# Fitting a minibinder to a tryptophan patch and its neighbouring loop

A tryptophan on one of the target's strands, grouped with a second tryptophan and two tyrosines, gave this site its character. The target was a cyclophilin TM1367-like domain-containing protein from unclassified Alphaproteobacteria, and the binder was a helical miniprotein of 88 residues.

Target sequence: MSEKALIKTGHYNIEIDFLDTHTAKVIYSMLPIIGKVNFWGNEVYFYTDLKIKIEKEARQIVEKGEIAYWPQGDAIAIGYGPTPISINQEIRLASDCNIWATTEFDLELLNSLKEQQEIIITNEKNL

Starting binder: MSERRRRLLEELREELIEERDETEDPYDAISVFLAEYPEGDFEPHELLEIVGEVMMEYRERVGNPESLSKEERFENMIETIEEMIEEQ

Predicted structure:
Amino acid sequence: MSEKALIKTGHYNIEIDFLDTHTAKVIYSMLPIIGKVNFWGNEVYFYTDLKIKIEKEARQIVEKGEIAYWPQGDAIAIGYGPTPISINQEIRLASDCNIWATTEFDLELLNSLKEQQEIIITNEKNL
Amino acid sequence: MSERRRRLLEELREELIEERDETEDPYDAISVFLAEYPEGDFEPHELLEIVGEVMMEYRERVGNPESLSKEERFENMIETIEEMIEEQ
């Protein structure tokens, strides 16, 4: 799939590109998705009503720019630096997550968000 | 300290004890704990919060854990948790 969407939060409009995975297809079909920001070290995550099983290609250690789904918590997870369980500078999520999208946005800017900031994934452009 | 927090700390301590012969680093043992606790008595946010607190206390206790042996890493993390359990 070659679909795109936006993550809108604070002053940011973050363009994401969907990967060709089952998780990506499910998430795209469920847009818009609205949640509230939580932090876990250098990771933003938010809970959803999604129920997606872990995929064979799931990873716990991710690269900056990868957008994940955490099956254990039914949450979208965006790691952009070390978390409480990271060794050195790795981006280590709580457990294996399905990677479903990528972005070239500078995700370290997410450190400027606040706990409980609204965050929305949508395929709609501005009106 | 709430009873739930104390129980969660005790379960984490026991996981570290069980995993010390099976894993290379207590960080990996914590990863096993998080992965194997999908629908237990605790909510996901409780797990993330307690792990974050334990890791903060552990790093404060040891400074740079990479300068420690595997045995020292496990011992210090287990002792960190035990001290957190005793703090009331």

All structures and effects described here were computed rather than measured. The binder's second and third helices faced the target's aromatic patch around Trp40 and its loop from Thr83 to Asn88. Every mutation was in the binder, and each variant was built from and compared with the reference, meaning the best design up to that point.

## The third helix, from loop to aromatic patch

M55F/R59Y changed Met55, which lay against the target's Pro84, and Arg59, which hydrogen-bonded to the backbone of target residues Pro84 and Ser86. The pair was expected to lower affinity sharply. No reliable pose emerged, perhaps because two rigid rings fitted the loop less easily than two flexible chains.

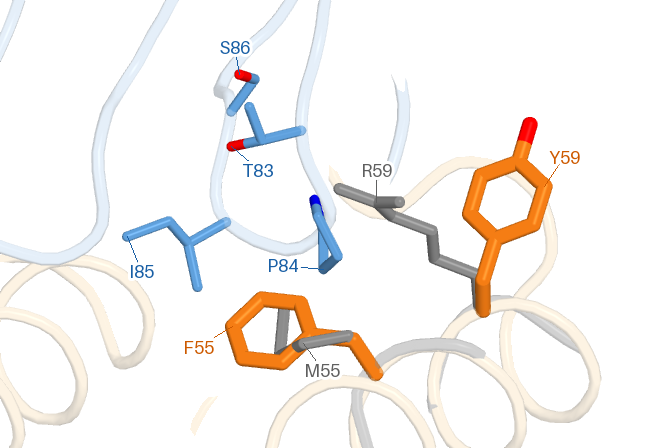
M55F/R59Y laid onto the earlier pose near Pro84 and Ser86, with old side chains gray, new ones orange and target residues blue. Each close-up shows one of several predicted models, with close polar atoms joined by dashes; a bond that most other predictions lack is treated as absent in the text.

L48D replaced a leucine that nestled among the target's Trp40, Tyr45 and Trp70 and made a backbone hydrogen bond to Trp40. It seemed to leave predicted affinity far lower. The binder could not be placed with confidence. Burying a carboxylate among aromatic rings costs it its water, which probably explained the loss.

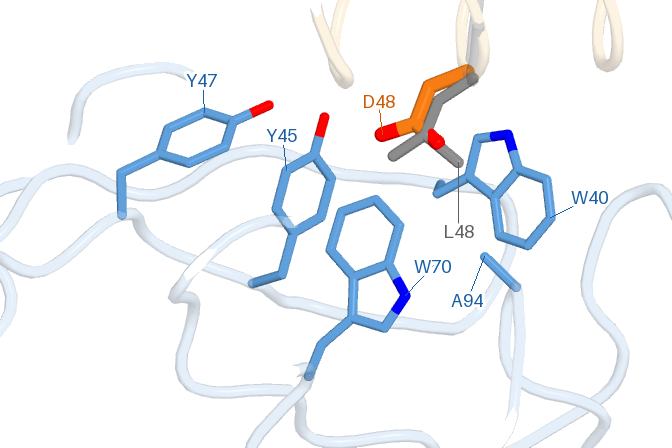
L48D laid onto the earlier pose among Trp40, Tyr45 and Trp70.

M55Y/R59K again altered the two residues facing the target's Pro84 and Ser86. Following these mutations, the modelled complex was less stable, and its pose was uncertain. Lysine kept the positive charge, so suspicion fell on the ring at position 55, although that was never tested alone.

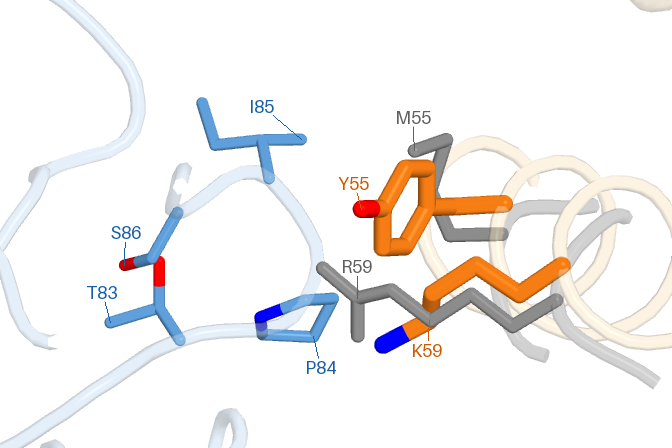
M55Y/R59K beside target residues Thr83 to Ser86.

The H45I variant changed a histidine that only grazed the target's Tyr47. It was predicted to be the weaker binder. Ile45 did pack against Tyr47, so the contacts did not explain the loss: an added hydrophobic contact was no guarantee of improvement.

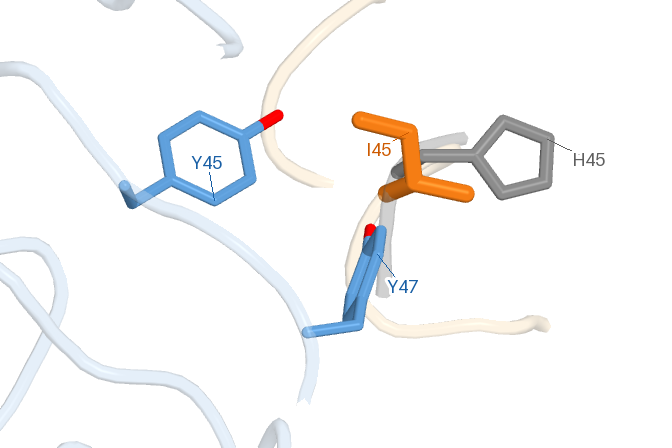
H45I beside the target's Tyr45 and Tyr47.

## Both helices and the target's Ile85, Arg92 and Gln72

Y27T/L34S/R59Y changed Arg59 along with two residues of the second helix. Tyr27 had covered the target's Ile85, Ser86 and Ile87, while Leu34 touched its Ala94 and made a backbone hydrogen bond to its Gln72. The set was expected to lower affinity. Thr27 and Tyr59 scarcely reached the loop, and Ser34 kept the backbone bond but lost the packing. Thinner coverage of the target was a plausible cause.

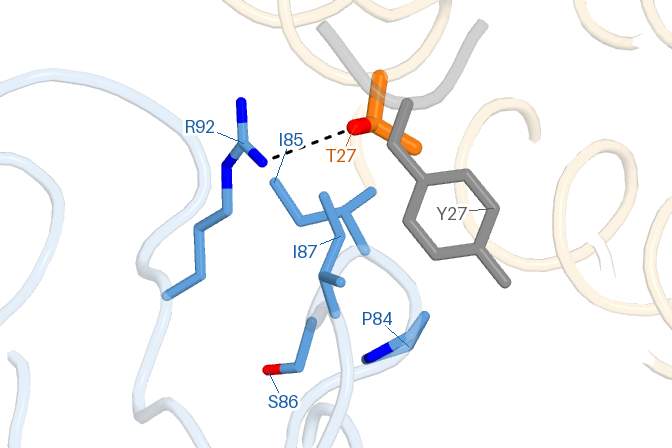
Y27T near the target's Ile85, Ile87 and Arg92.

R59A, on its own, removed the side chain that bonded to the target backbone at Pro84 and Ser86. It appeared to leave predicted affinity about where it was, and the reference was retained. Ala59 made no lasting contact, while the binder's Leu34 gained packing on the target's Ile85. Arginine's bonds were apparently dispensable, perhaps because water could satisfy the same backbone groups.

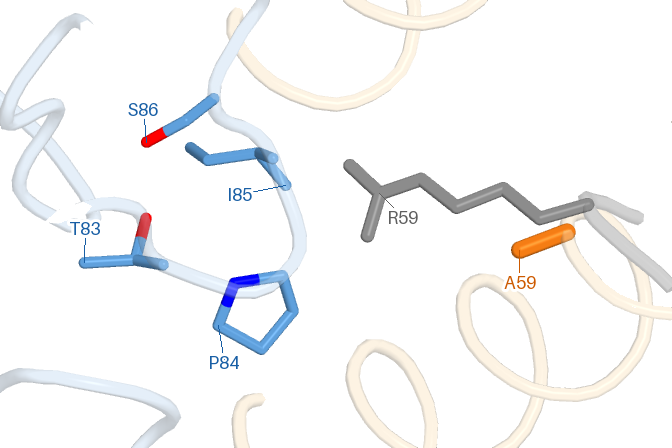
R59A beside the target's Pro84 and Ser86.

L48V/G52I changed the leucine in the aromatic patch and a glycine lying lightly against the target's Trp40 and Pro84. Afterwards the modelled complex was much less stable, with no dependable pose. Valine may have been too short to fill the patch, or branched isoleucine may have crowded Trp40; the pair could not separate these explanations.

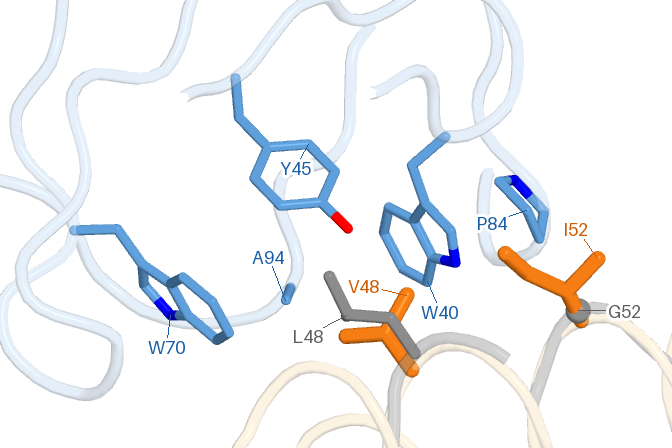
L48V/G52I laid onto the earlier pose near Trp40, Trp70 and Pro84.

The D28G/L47F variant replaced Asp28, which formed a salt bridge with the target's Arg92, and Leu47, which brushed its Gln72. It was the weaker binder by prediction. Neither new residue held a target contact. The missing salt bridge was a likely contributor, though glycine could also have loosened the second helix.

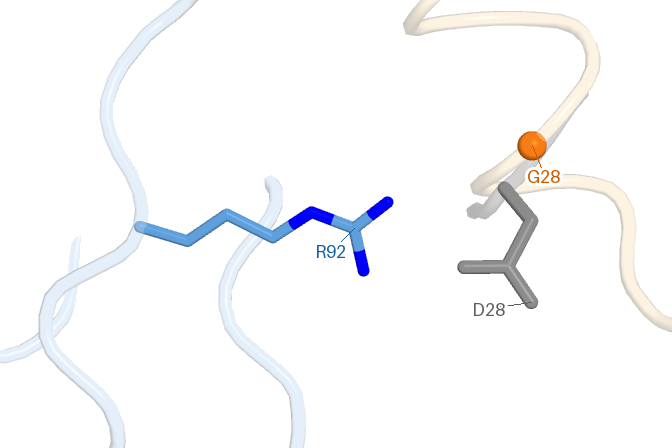
D28G opposite the target's Arg92.

A35V/R59S/E66H altered Arg59 at the loop, Ala35 at the fringe of the target's Gln72 and Ser95, and Glu66, which hydrogen-bonded to its Asn88. The combination was expected to lower affinity greatly, and it gave no trustworthy pose. Since shortening Arg59 had been tolerated, added bulk at 35 or the loss of Glu66 seemed the likelier cause.

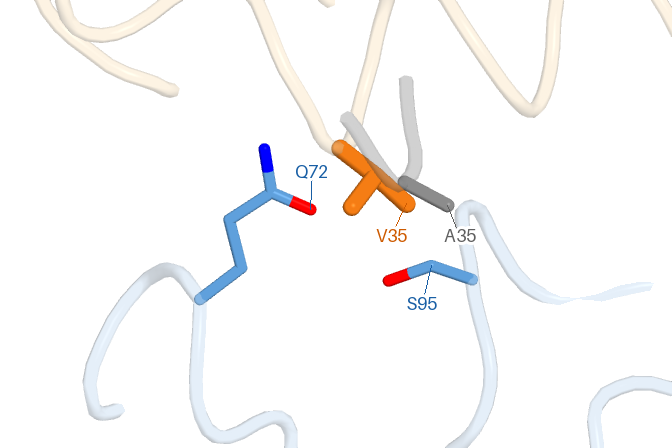
A35V near the target's Gln72 and Ser95.

A35G removed the methyl group from that same alanine beside the target's Gln72 and Ser95. It seemed to leave predicted affinity higher, and this variant became the reference. Gly35 touched the same residues just as lightly, and the binder's Leu34 lost its backbone bond to Gln72. The contacts did not account for the gain, though a preference for little bulk here would fit the valine variant too.

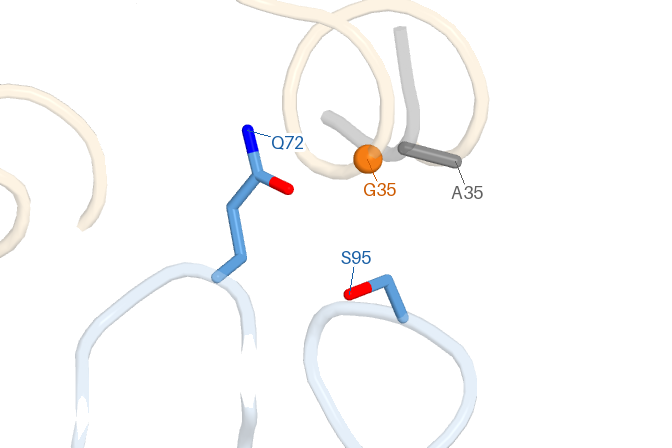
A35G near the target's Gln72 and Ser95.

## The stretch between Trp40 and Ala94, and the interface edges

R5K/V51Q changed Arg5, in the first helix and without steady target contact, and Val51, which skimmed the target's Trp40 and Ile85. With these mutations the modelled complex was more stable, and both were carried forward. Lys5 stayed out of contact, whereas Gln51 packed on the target's Ile85 and Ala94 and hydrogen-bonded to the Ala94 backbone. The binder's Ser31 bonded to that backbone too, giving up the target's Arg92. Binder Leu34 regained its bond to Gln72, Met55 reached Ile85, and Tyr27 withdrew from Ile85 and Ser86. Glutamine's reach and polar tip offered a plausible explanation.

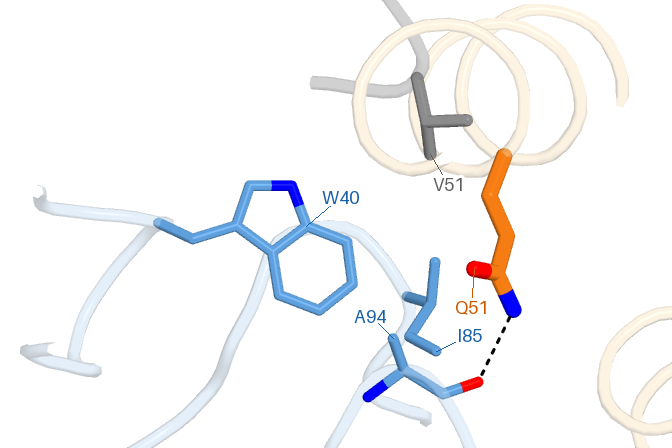
V51Q among the target's Trp40, Ile85 and Ala94.

The Y37P/R59Y variant changed Tyr37, a loop residue just touching the target's Gln72, and Arg59, with its bonds to the target backbone. It was predicted to be much the weaker binder, and no convincing pose was found. Proline may have distorted the turn after the second helix. Tyr59 had also appeared only in losing variants, but never alone.

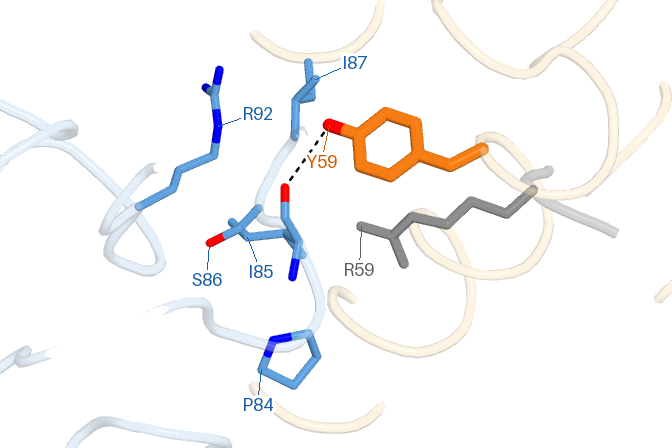
R59Y beside target residues Pro84 to Ile87.

P65R/E66R replaced two binder loop residues: Pro65 grazed the target's Ile87, and Glu66 packed on Ile87 and hydrogen-bonded to Asn88. The pair was expected to reduce affinity severely. With no settled pose, the cause remained open, but losing proline's rigidity and reversing the neighbouring charge could each have disturbed this edge.

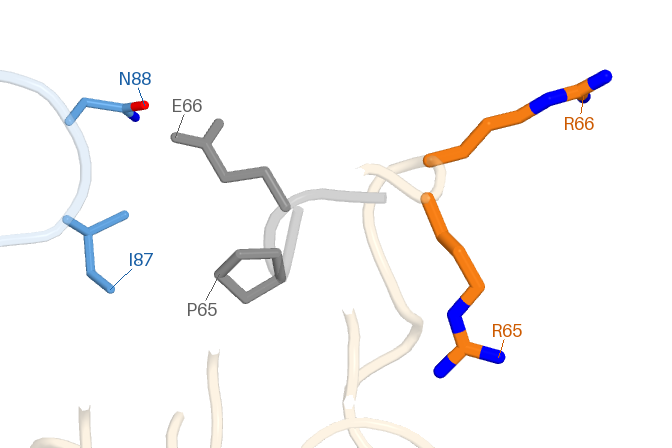
P65R/E66R laid onto the earlier pose near Ile87 and Asn88.

Q51V, with Lys5 retained, undid the glutamine that contacted the target's Ile85 and Ala94. It appeared to leave predicted affinity lower. Val51 only skimmed Trp40 and Ile85, and the bonds from binder positions 31 and 51 to Ala94 disappeared, as did Arg59's bond to Ser86. New loop packing by the binder's Asp25 and Tyr27 did not compensate. This pointed to Gln51, rather than Lys5, as the source of the earlier gain.

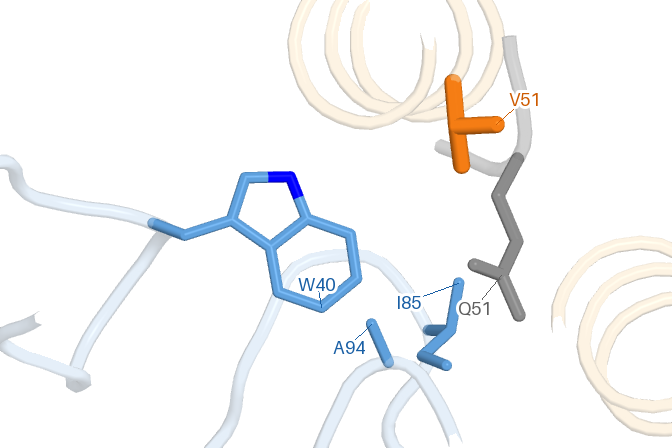
Q51V among the target's Trp40, Ile85 and Ala94.

Y27F/L34Q/E36S changed three residues of the second helix. Tyr27 rested on the target's Ile87, Leu34 made its backbone bond to Gln72, and Glu36 lay at the margin of Gln72. The resulting complex was computed to be far less stable and had no well-defined pose. A polar residue at 34 was one suspect, since the Ser34 variant had also lost ground, but neither substitution was isolated.

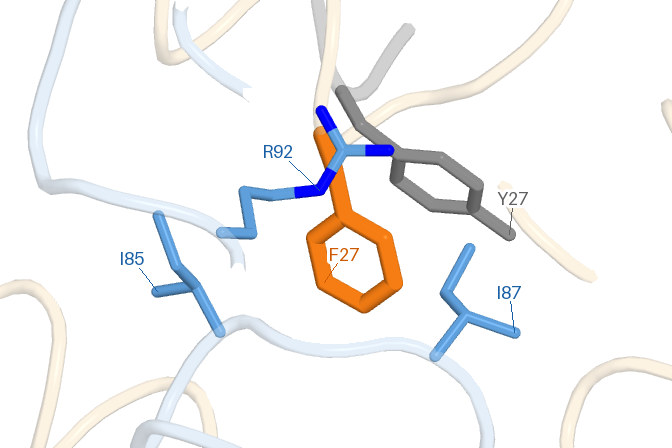
Y27F near the target's Ile85, Ile87 and Arg92.

The E36Y/P44K/E66D variant altered Glu36 near the target's Gln72, Glu66 at its Ile87 and Asn88, and Pro44, which sat against its Tyr47, Trp70 and Gly73. It was modelled as a far weaker binder, without a credible pose. A long, charged lysine seemed a poor substitute for compact proline against aromatic rings, though the other mutations may have contributed.

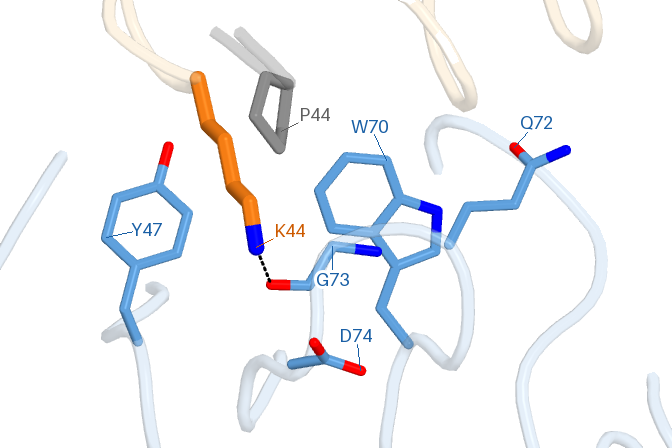
P44K near the target's Tyr47, Trp70 and Gly73.

## Around the target's Ile87 and Trp40

Y27R replaced the tyrosine resting on the target's Ile87. It was expected to lower affinity. Arg27 packed on Ile87, hydrogen-bonded to the Ile85 backbone and formed a salt bridge with the target's Glu90, but it also pressed against the target's positively charged Arg92. The binder's Pro65 gained packing on Ile87, while Glu66 lost its bond to Asn88. Charge repulsion and that lost bond may have outweighed the additions.

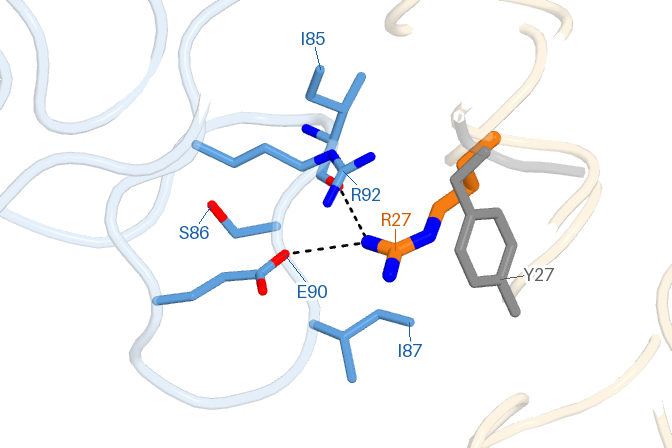
Y27R among the target's Ile85, Ile87, Glu90 and Arg92.

Y27R/Q51V/G52Q changed Tyr27 on the target's Ile87, Gln51 at its Ile85 and Ala94, and Gly52, which lightly touched its Pro84 and Ile85. The combination seemed to leave predicted affinity far higher, and it became the reference. Gln52 packed on the target's Trp40 and Pro84, and Val51 now also packed on Trp40. Arg27 lay along Ile85 and Ile87 and bonded to the Ser86 backbone, without the close approach to Arg92. The binder's Asp25 and Ile30 gained loop contacts, Ser31 returned from Ala94 to Arg92, and Met55 and Glu66 lost some loop packing.

Y27R and Q51V had each been unfavourable alone, so the gain appeared to depend on Gln52, whether directly or through its partners. Filling the space beside Trp40 may have reseated the binder in a way that suited both.

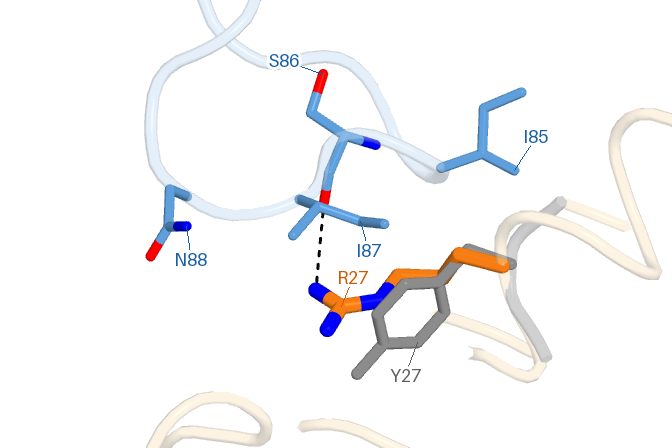
Y27R near Ile85, Ser86 and Ile87, with the old binder laid onto the new pose.

D25V/R27F/L48I changed Asp25 on the target's Ile87, Arg27 along its Ile85 to Ile87 stretch, and Leu48 in the aromatic patch. Following these mutations, the modelled complex was much less stable, and its pose could not be resolved. Phenylalanine could not supply arginine's hydrogen bond, and isoleucine, which branches closer to the backbone, may have fitted the patch less well than leucine.

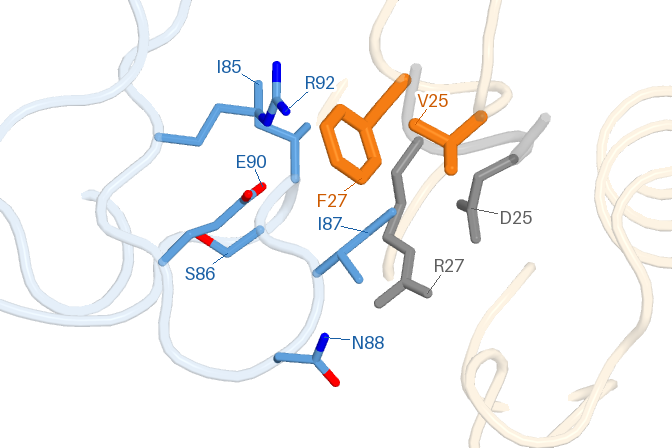
R27F and D25V near the target's Ile85, Ser86 and Ile87.

## What this target wants from a binder

The best design was the Y27R/Q51V/G52Q variant, which differed from the start by R5K/Y27R/A35G/G52Q, with position 51 back at valine. It had a confidently modelled interface and was predicted to bind far better than the starting design.

Final binder: MSERKRRLLEELREELIEERDETEDPRDAISVFLGEYPEGDFEPHELLEIVQEVMMEYRERVGNPESLSKEERFENMIETIEEMIEEQ

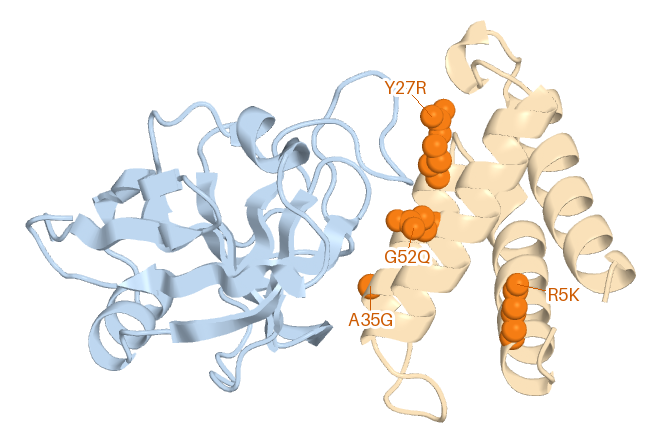
The final complex, with the target pale blue, the binder pale orange and side chains that differ from the start as orange spheres.

At the aromatic patch, the predictions favoured leucine at binder position 48, against the target's Trp40, Tyr45 and Trp70, with compact Pro44 nearby. Aspartate at 48 was the clearest thing to avoid, and valine and isoleucine appeared there only in much poorer combinations. Position 51 depended on its surroundings: glutamine was preferred beside Gly52, whereas the best design paired Val51 with Gln52 on Trp40.

Along the target's loop, the predictions favoured flexible Met55 on Pro84 and, only in the company of Val51 and Gln52, Arg27 on Ile85 and Ile87, clear of Arg92. Arg59 could give way to alanine at little predicted cost. On the second helix, the favoured design kept acidic Asp28 and small, polar Ser31 facing the target's Arg92, hydrophobic Leu34 against its Trp40 and Ala94, and glycine at 35. Glu66 held the edge at the target's Asn88.

The predictions disfavoured isoleucine at 45. They also argued against rings at 55, tyrosine at 59, polar residues at 34 and replacing Asp28, Pro44 or Glu66, though less certainly, because those mutations only ever came in combination.